# Minibinder variants against a cyanobacterial SET domain protein

The target is a SET domain-containing protein from Cyanophyceae.

Target sequence: MQVTVQITKVKDFAEIRECPTTGSKSLHATAEFMPGQFIHNFGPKEVLDRPNYLSVQISDHQHIMLDPEFLQYINHSCDPNVCFDTKNMVVRALRKIEIGEEFTFFYPSTEWSMDRGFDCMCGSENCLEYIQGAAHLPLEVLKNYQLSEYIEQKLAISPRHI

Starting binder sequence: SEVRRRFENALREAERLAKTANPPQLPQTEKNIAELREILARMDRGEIGSEGAEVPLEEAEKLASEYDRVLELFKKAANNR

A model of the two together, with the target as the first chain:
């Protein structure tokens, strides 16, 4: 079997890379970003009452497909370099991003409880190993991450989340 | 045998990956499972990896290594959309 990554340029600052063996997609920087820098706005292309593998949660019962669509291909890392600010509907850099780096966000920062979790292969020093959303993580862990307004509000009303 | 154990481990891993596969990965994950089951069935029939087998041990070992590599790509795809 052979693996040939396919590359699709999107906007001036990013490209989609696809592994034809697995069908997996990832979004990579083609420009530099500094900590806190605005990357792109997003809006709902569609609002769903149930999540899918591309959606971003914004409330207990609202999950959005993203416009522009390529933002849906930002994958998970336990040491992310972007966040989805769902209050302001923008993606921002959390740290310096070099050309060629994969954009990654912390999925529990927007997802309360995922229907299917996964064994994380991000390789970061602080990898949490299993990812299933914020409901499944102690506050001690979550405090190290930039969380969406929805997740912050959810944590504030959840009983004794340790 | 050692190579049989490698195929058994690969099958268990492929089955585990299928439980959490996203739609883009699922067709090939299911294909990997079917292929590994057939390989094990052929080993049971003496066709792969045994003395005098149609597929000799060295070729069986190469095949096991290819599945290990492919399954590593699918493990990494767990983070991916």
């Amino acid at each position: 079997m052979q693996v040939t990554v396919q590359i699709t340029k999107v906007k001036d600052f990013a490209e989609i890379r696809e592994c034809p063996t697995t069908g997996s997609k990832s979004l990579h920087a083609t420009a530099e970003f500094m900590p806190g820098q605005f990357i792109h706005n997003f809006g709902p292309k569609e609002v769903l009452d149930r999540p899918n593998y591309l959606s971003v949660q914004i409330s207990d019962h609202q999950h959005i497909m993203l416009d522009p669509e390529f933002l849906q291909y930002i994958n998970h890392s336990c040491d992310p370099n972007v966040c989805f600010d769902t209050k302001n509907m923008v993606v921002r850099a959390l740290r310096k991003i070099e050309i060629g780096e994969e954009f990654t966000f912390f999925y529990p920062s927007t997802e309360w409880s995922m229907d299917r979790g996964f064994d994380c292969m991000c390789g970061s020093e602080n990898c949490l190993e299993y990812i299933q959303g914020a409901a499944h993580l102690p506050l001690e862990v979550l405090k190290n991450y930039q969380l969406s307004e929805y997740i912050e509000q959810k944590l504030a009303i959840s009983p004794r989340h340790i | 045998s050692e190579v049989r154990r490698r195929f058994e481990n690969a099958l268990r891993e492929a089955e585990r990956l299928a439980k959490t596969a996203n739609p883009p990965q699922l067709p090939q994950t299911e294909k990997n499972i079917a292929e590994l089951r057939e390989i094990l069935a052929r080993m049971d029939r003496g066709e792969i990896g045994s003395e005098g087998a149609e597929v000799p041990l060295e070729e069986a070992e190469k095949l096991a290594s290819e599945y290990d590599r492919v399954l590593e790509l699918f493990k990494k795809a767990a983070n991916n959309r």

Every structure and outcome here is computed, not measured.

## The binder's tail and neighboring helices

Could you tell me whether P24W+A78I+R81W makes a weaker predicted binder?

Yes, far weaker. In the starting binder, Pro24 rests on target Gly23 and Tyr53, and Ala78 on target Phe118. Binder Arg81 hydrogen-bonds to target Tyr107 and the backbone of Tyr53, Leu54 and Gln72, a network tryptophan probably cannot reproduce. The variant has no reliable placement, so the parent sequence, the best so far, stays unchanged, as it does after any losing step.

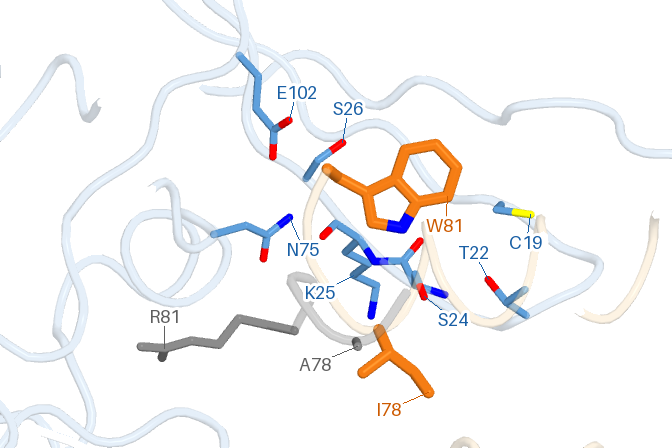
R81W and A78I on the parent's pose near target Ser24, Lys25 and Asn75, with old side chains gray, new ones orange and target residues blue. Only one of the repeated predictions is pictured each time, with dashes for its possible hydrogen bonds; only those that persist from model to model count as bonds in the text.

Does T29A+N80A confer improved recognition of the target?

Yes, predicted recognition improves, and both replacements enter the parent sequence. Binder position 29 has no lasting target contact in either form. Binder Asn80 lies against target Ser24 and hydrogen-bonds to Asn75, whereas alanine only grazes them and Lys25. These contacts do not explain the gain.

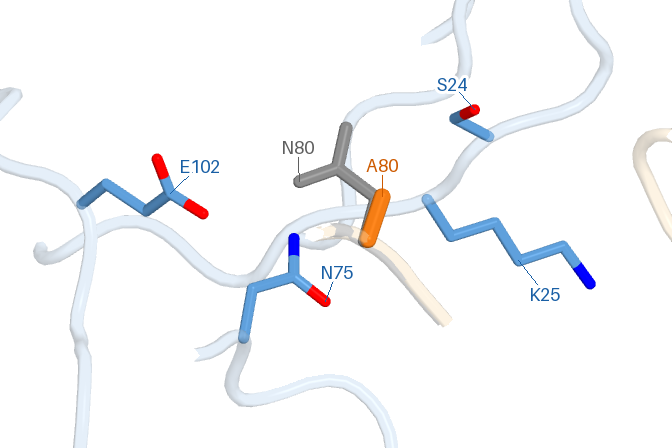
N80A beside target Ser24, Lys25 and Asn75.

Suppose someone swaps in N22R+R69E+N79H. Is that an upgrade for binding?

No, a predicted downgrade. Binder Asn79 hydrogen-bonds to the backbone of target His76 and Met121. Histidine sits against target Asn75, His76 and Phe118 without those bonds, a plausible cost. Binder Arg22 keeps the contact with target Tyr53, and Glu69 just brushes target Met1.

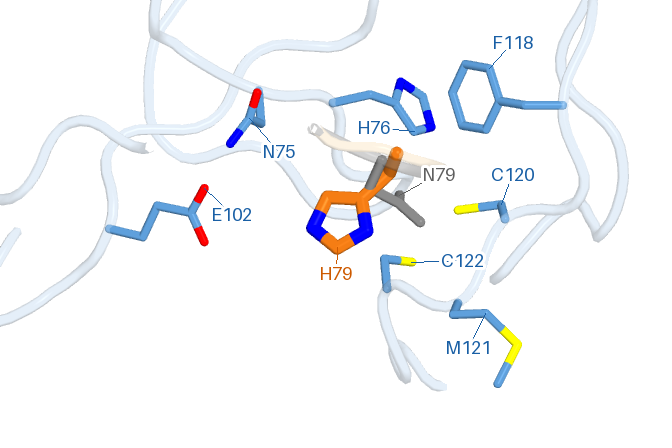
N79H among target Asn75, His76, Phe118 and Met121.

Would you rate R16P+Q28N+F74S as positive, negative or null for affinity?

Strongly negative, by prediction, with no dependable bound structure. The binder gives up Arg16, which forms a salt bridge with target Asp119, and the Phe74 ring, which covers target Thr21 and Thr22. Its Gln28 has little contact to lose. Proline may also disturb the first helix.

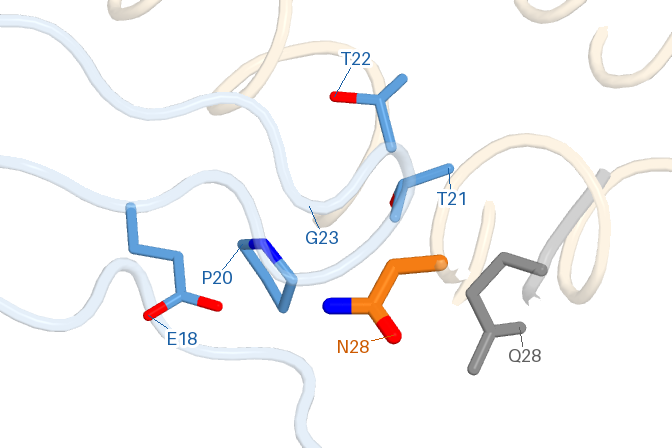
Q28N near target Pro20 and Thr21.

Might A78L+R81L make this a weaker binder?

Yes, a much weaker one is predicted, and its position is uncertain. Leucine's side chain cannot supply the hydrogen bonds of binder Arg81, and in place of binder Ala78 it may crowd target Phe118.

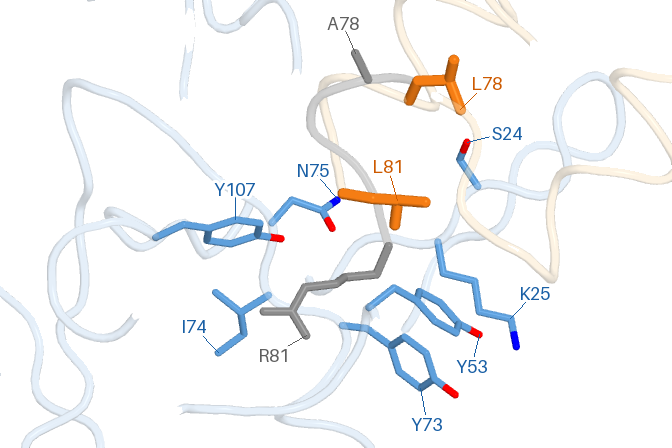
R81L and A78L on the parent's pose near target Tyr53, Asn75 and Tyr107.

Does A78I+A80Q improve recognition of the target?

No, modelled recognition worsens. Binder Ile78 still meets target Phe118, and Gln80 reaches target Ser24 and Asn75. Between them, however, binder Asn79 loses its hydrogen bonds to target His76, suggesting that bulkier neighbors nudge it out of position.

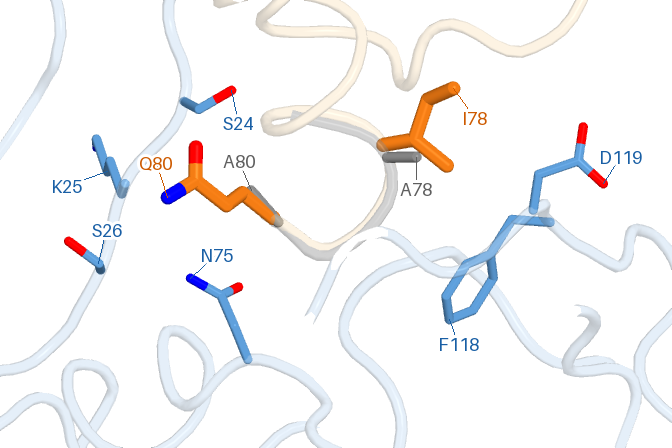
A80Q and A78I with target Ser24, Asn75 and Phe118.

## Around target Tyr53 and Met121

Suppose P24L+E66L+A78E goes in. Would binding benefit?

No, this is a large predicted downgrade, without a trustworthy pose. Binder Pro24 touches target Tyr53 and may stiffen the start of the second helix, while Glu66 only skims target Met1. Glutamate at binder position 78 would put a charge beside nonpolar target Phe118, probably a poor match.

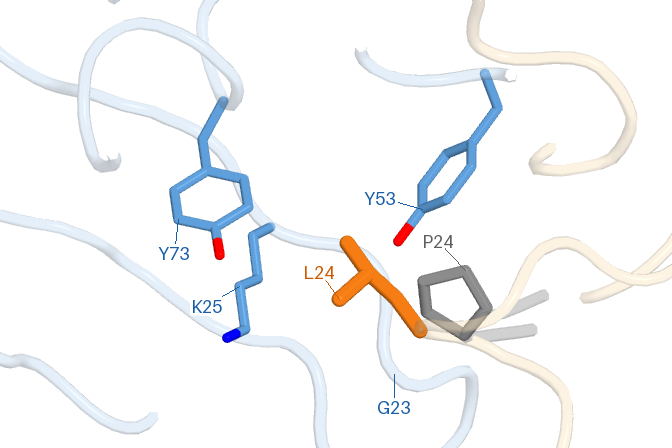
P24L beside target Gly23 and Tyr53.

Is P24E+V70H+R81Q positive, negative or null for affinity?

Heavily negative in the prediction, which settles on no clear complex. Polar groups replace binder Pro24 and Val70, which lean on target Tyr53 and Thr21 respectively. Glutamine can donate hydrogen bonds but lacks the reach and charge of binder Arg81, so polarity alone may not suffice.

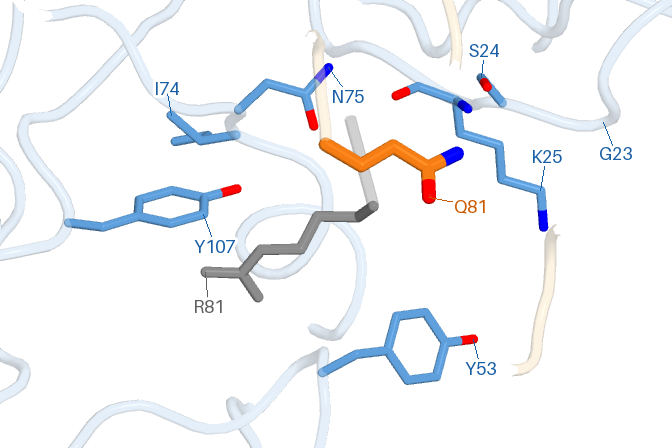
R81Q on the parent's pose near target Tyr53, Asn75 and Tyr107.

Can you say whether R16K+R81L weakens the binder?

Yes, expected binding falls sharply, and no firm pose emerges. Lysine keeps the charge that binder Arg16 offers target Asp119, so suspicion falls on losing the hydrogen bonds of binder Arg81, although this step does not separate the two.

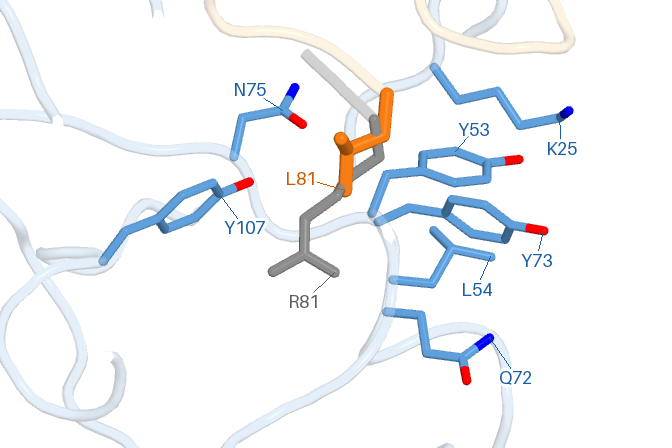
R81L with target Tyr53, Leu54, Gln72 and Tyr107.

Does P24S+K76L+N79T bring better recognition?

No, computed recognition is far worse, and the new contacts are uncertain. Binder Lys76 hardly reaches target Met121, so likelier causes are the loss of the Pro24 ring from target Tyr53, or threonine being too short to copy the bonds from Asn79 to the target backbone.

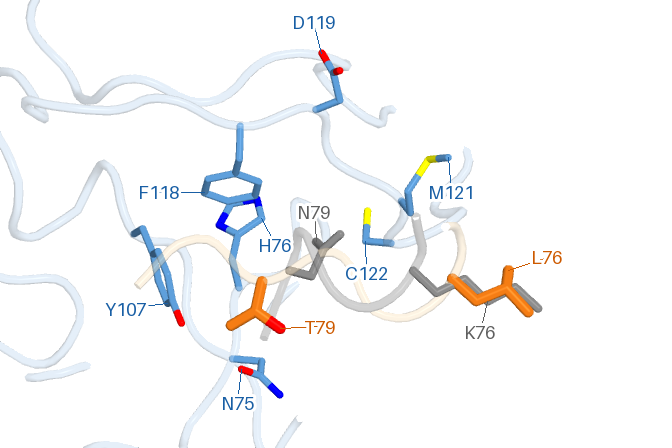
N79T and K76L near target His76, Phe118 and Met121.

Imagine swapping in N22Y+R81Y. Would that be an upgrade?

No, a steep predicted downgrade, with no convincing placement. Binder Asn22 and Arg81 both adjoin target Tyr53. Two aromatic rings may fit poorly there, and a tyrosine hydroxyl cannot match arginine's several hydrogen-bond donors.

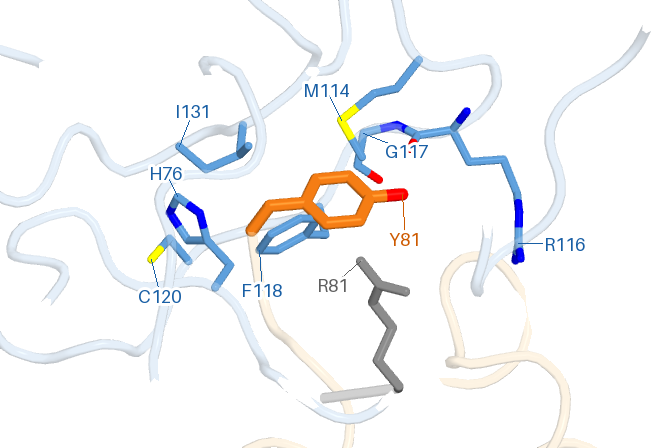
R81Y on the parent's pose, with target His76, Arg116 and Phe118.

How would you rate N22Y+P24M+R81W for affinity: positive, negative or null?

Very negative, as modelled. The binder shifts: its Tyr22 moves to target Phe118 and Met121, Met24 lies against target Tyr53 and nearby residues, and Trp81 lands on target Arg17 to Cys19 and Ser24 to Ser26. These contacts apparently cannot repay the loss of binder Arg81's hydrogen bonds, Arg16's salt bridge and the packing of Val70 and Ala78.

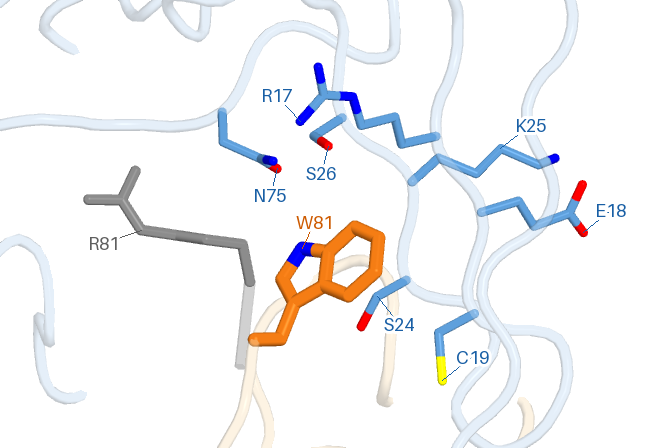
R81W near target Arg17, Cys19 and Lys25, with the old binder laid onto the variant's pose.

## The target's Pro20 to Ser24 stretch and its surroundings

Would you expect Q28Y+N32Y to make a weaker binder?

Not weaker; it is predicted to be stronger, and both replacements join the parent sequence. Binder Gln28 only grazes target Pro20 and Thr21, whereas Tyr28 spreads across Pro20 to Gly23. Binder Tyr32 lightly touches target Met1. Better coverage of the loop probably helps, though neither replacement is tested alone.

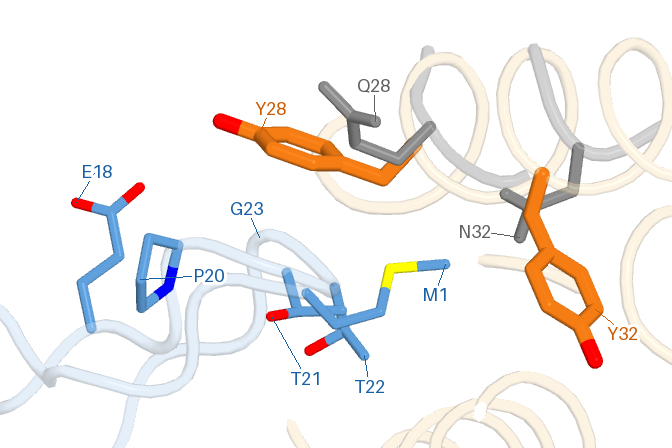
Q28Y and N32Y with target Met1 and Pro20 to Gly23.

Does F74A+R81A confer improved recognition?

No, predicted recognition drops greatly, leaving no reliable pose. Binder Phe74 rests on target Thr22, and Arg81 bonds to target Tyr53, Leu54 and Tyr107. Methyl groups probably leave both sites underfilled.

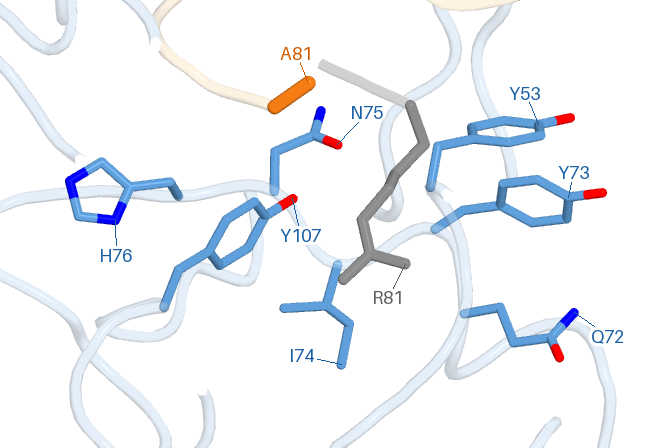
R81A on the parent's pose near target Tyr53, Asn75 and Tyr107.

Suppose the binder takes Q25S+L73W+K75V. Is that an upgrade?

No, a major computed downgrade. Binder Gln25, Leu73 and Lys75 contact target Ser24, Thr21 and Met121 respectively. Serine may be too short, tryptophan too bulky and valine unfavorable in a helix, but no dependable structure is available to distinguish these ideas.

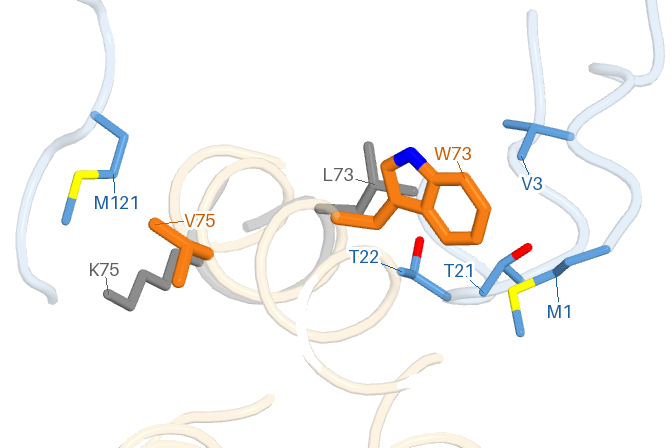
L73W and K75V with target Thr21, Thr22 and Met121.

Does K19R+Q25L+F74Y rate as positive, negative or null for affinity?

Negative, the prediction says. Binder Leu25 meets target Gly23 and Ser24, and Tyr74 adds a hydrogen bond to the backbone of target Thr21. Losses seem to outweigh this: binder position 19 drops its backbone bond to target Arg116, Tyr28 leaves target Pro20, and Ala78 leaves target Phe118.

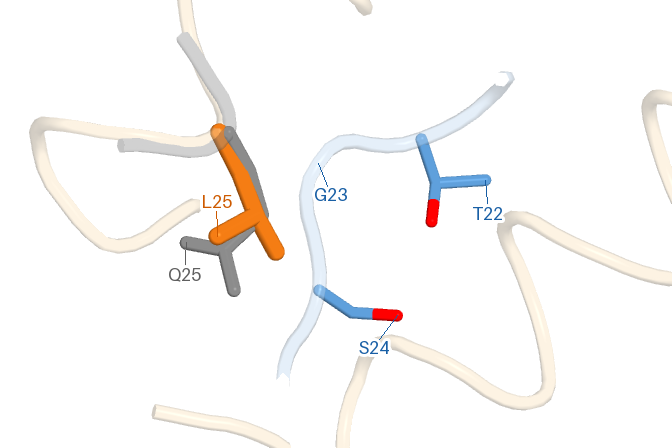
Q25L beside target Thr22, Gly23 and Ser24.

Could you tell me if P24F+Y28G weakens binding?

Yes, predicted binding is far weaker, with the pose unresolved. Glycine removes the binder ring covering target Pro20 to Gly23 and may loosen the helix, while phenylalanine may not fit where binder Pro24 meets target Tyr53.

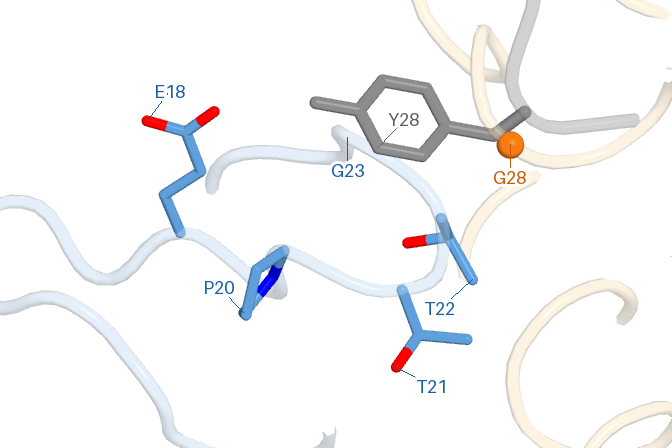
Y28G facing target Pro20 to Gly23.

Is the target better recognized with A14L+Y28H+A80N?

Yes, modelled recognition improves, and all three replacements are kept. Binder His28 still covers target Thr21 to Gly23 and adds hydrogen bonds to the backbone of Pro20 and Thr21, suggesting that a polar ring suits this loop. Binder Asn80 regains its bond to target Asn75, while Leu14 makes no persistent target contact. Their separate contributions are unknown.

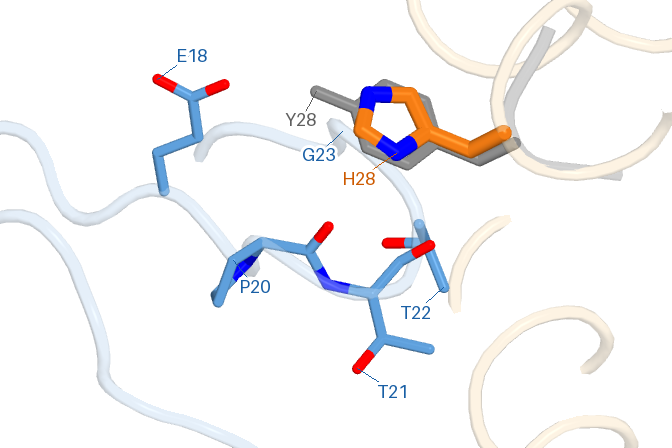
Y28H facing target Pro20 to Gly23.

## The whole interface

The best design carries A14L+Q28H+T29A+N32Y relative to the start and is predicted to bind far better.

Its sequence: SEVRRRFENALRELERLAKTANPPQLPHAEKYIAELREILARMDRGEIGSEGAEVPLEEAEKLASEYDRVLELFKKAANNR

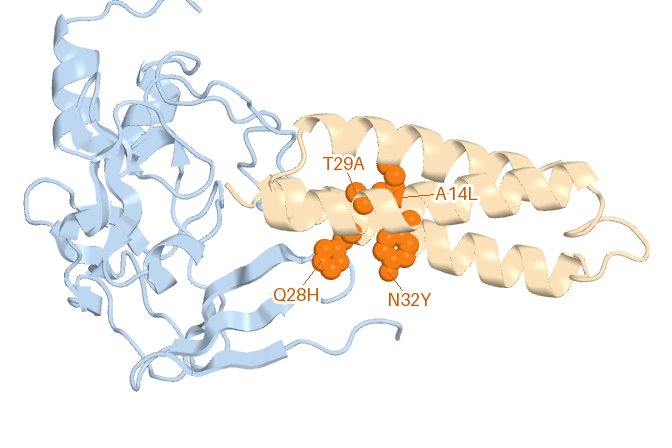
The whole complex, with the target pale blue, the binder pale orange and side chains that differ from the start as orange spheres.

Because every step combines replacements, preferences at single positions are inferences. Against the target's Pro20 to Ser24 stretch, the predictions favor a ring at binder position 28, either tyrosine or a histidine that bonds to the backbone. Binder Tyr32, Val70, Leu73 and Phe74 provide surrounding packing, and Gln25 a hydrogen bond.

They also favor binder Pro24 against target Tyr53, Arg16 opposite target Asp119, a small Ala78 beside target Phe118, and Asn79 bonding to the backbone of target His76 and Met121. Binder position 80 appears to accept alanine or asparagine. Every variant lacking binder Pro24 or Arg81 fares far worse, although in the best design Arg81 simply rests against target Tyr53 and Tyr107, so its shape may matter as well as its hydrogen bonds. The predictions disfavor replacing either residue, enlarging binder Ala78, exchanging Asn79, or stripping the rings from binder positions 28 and 74.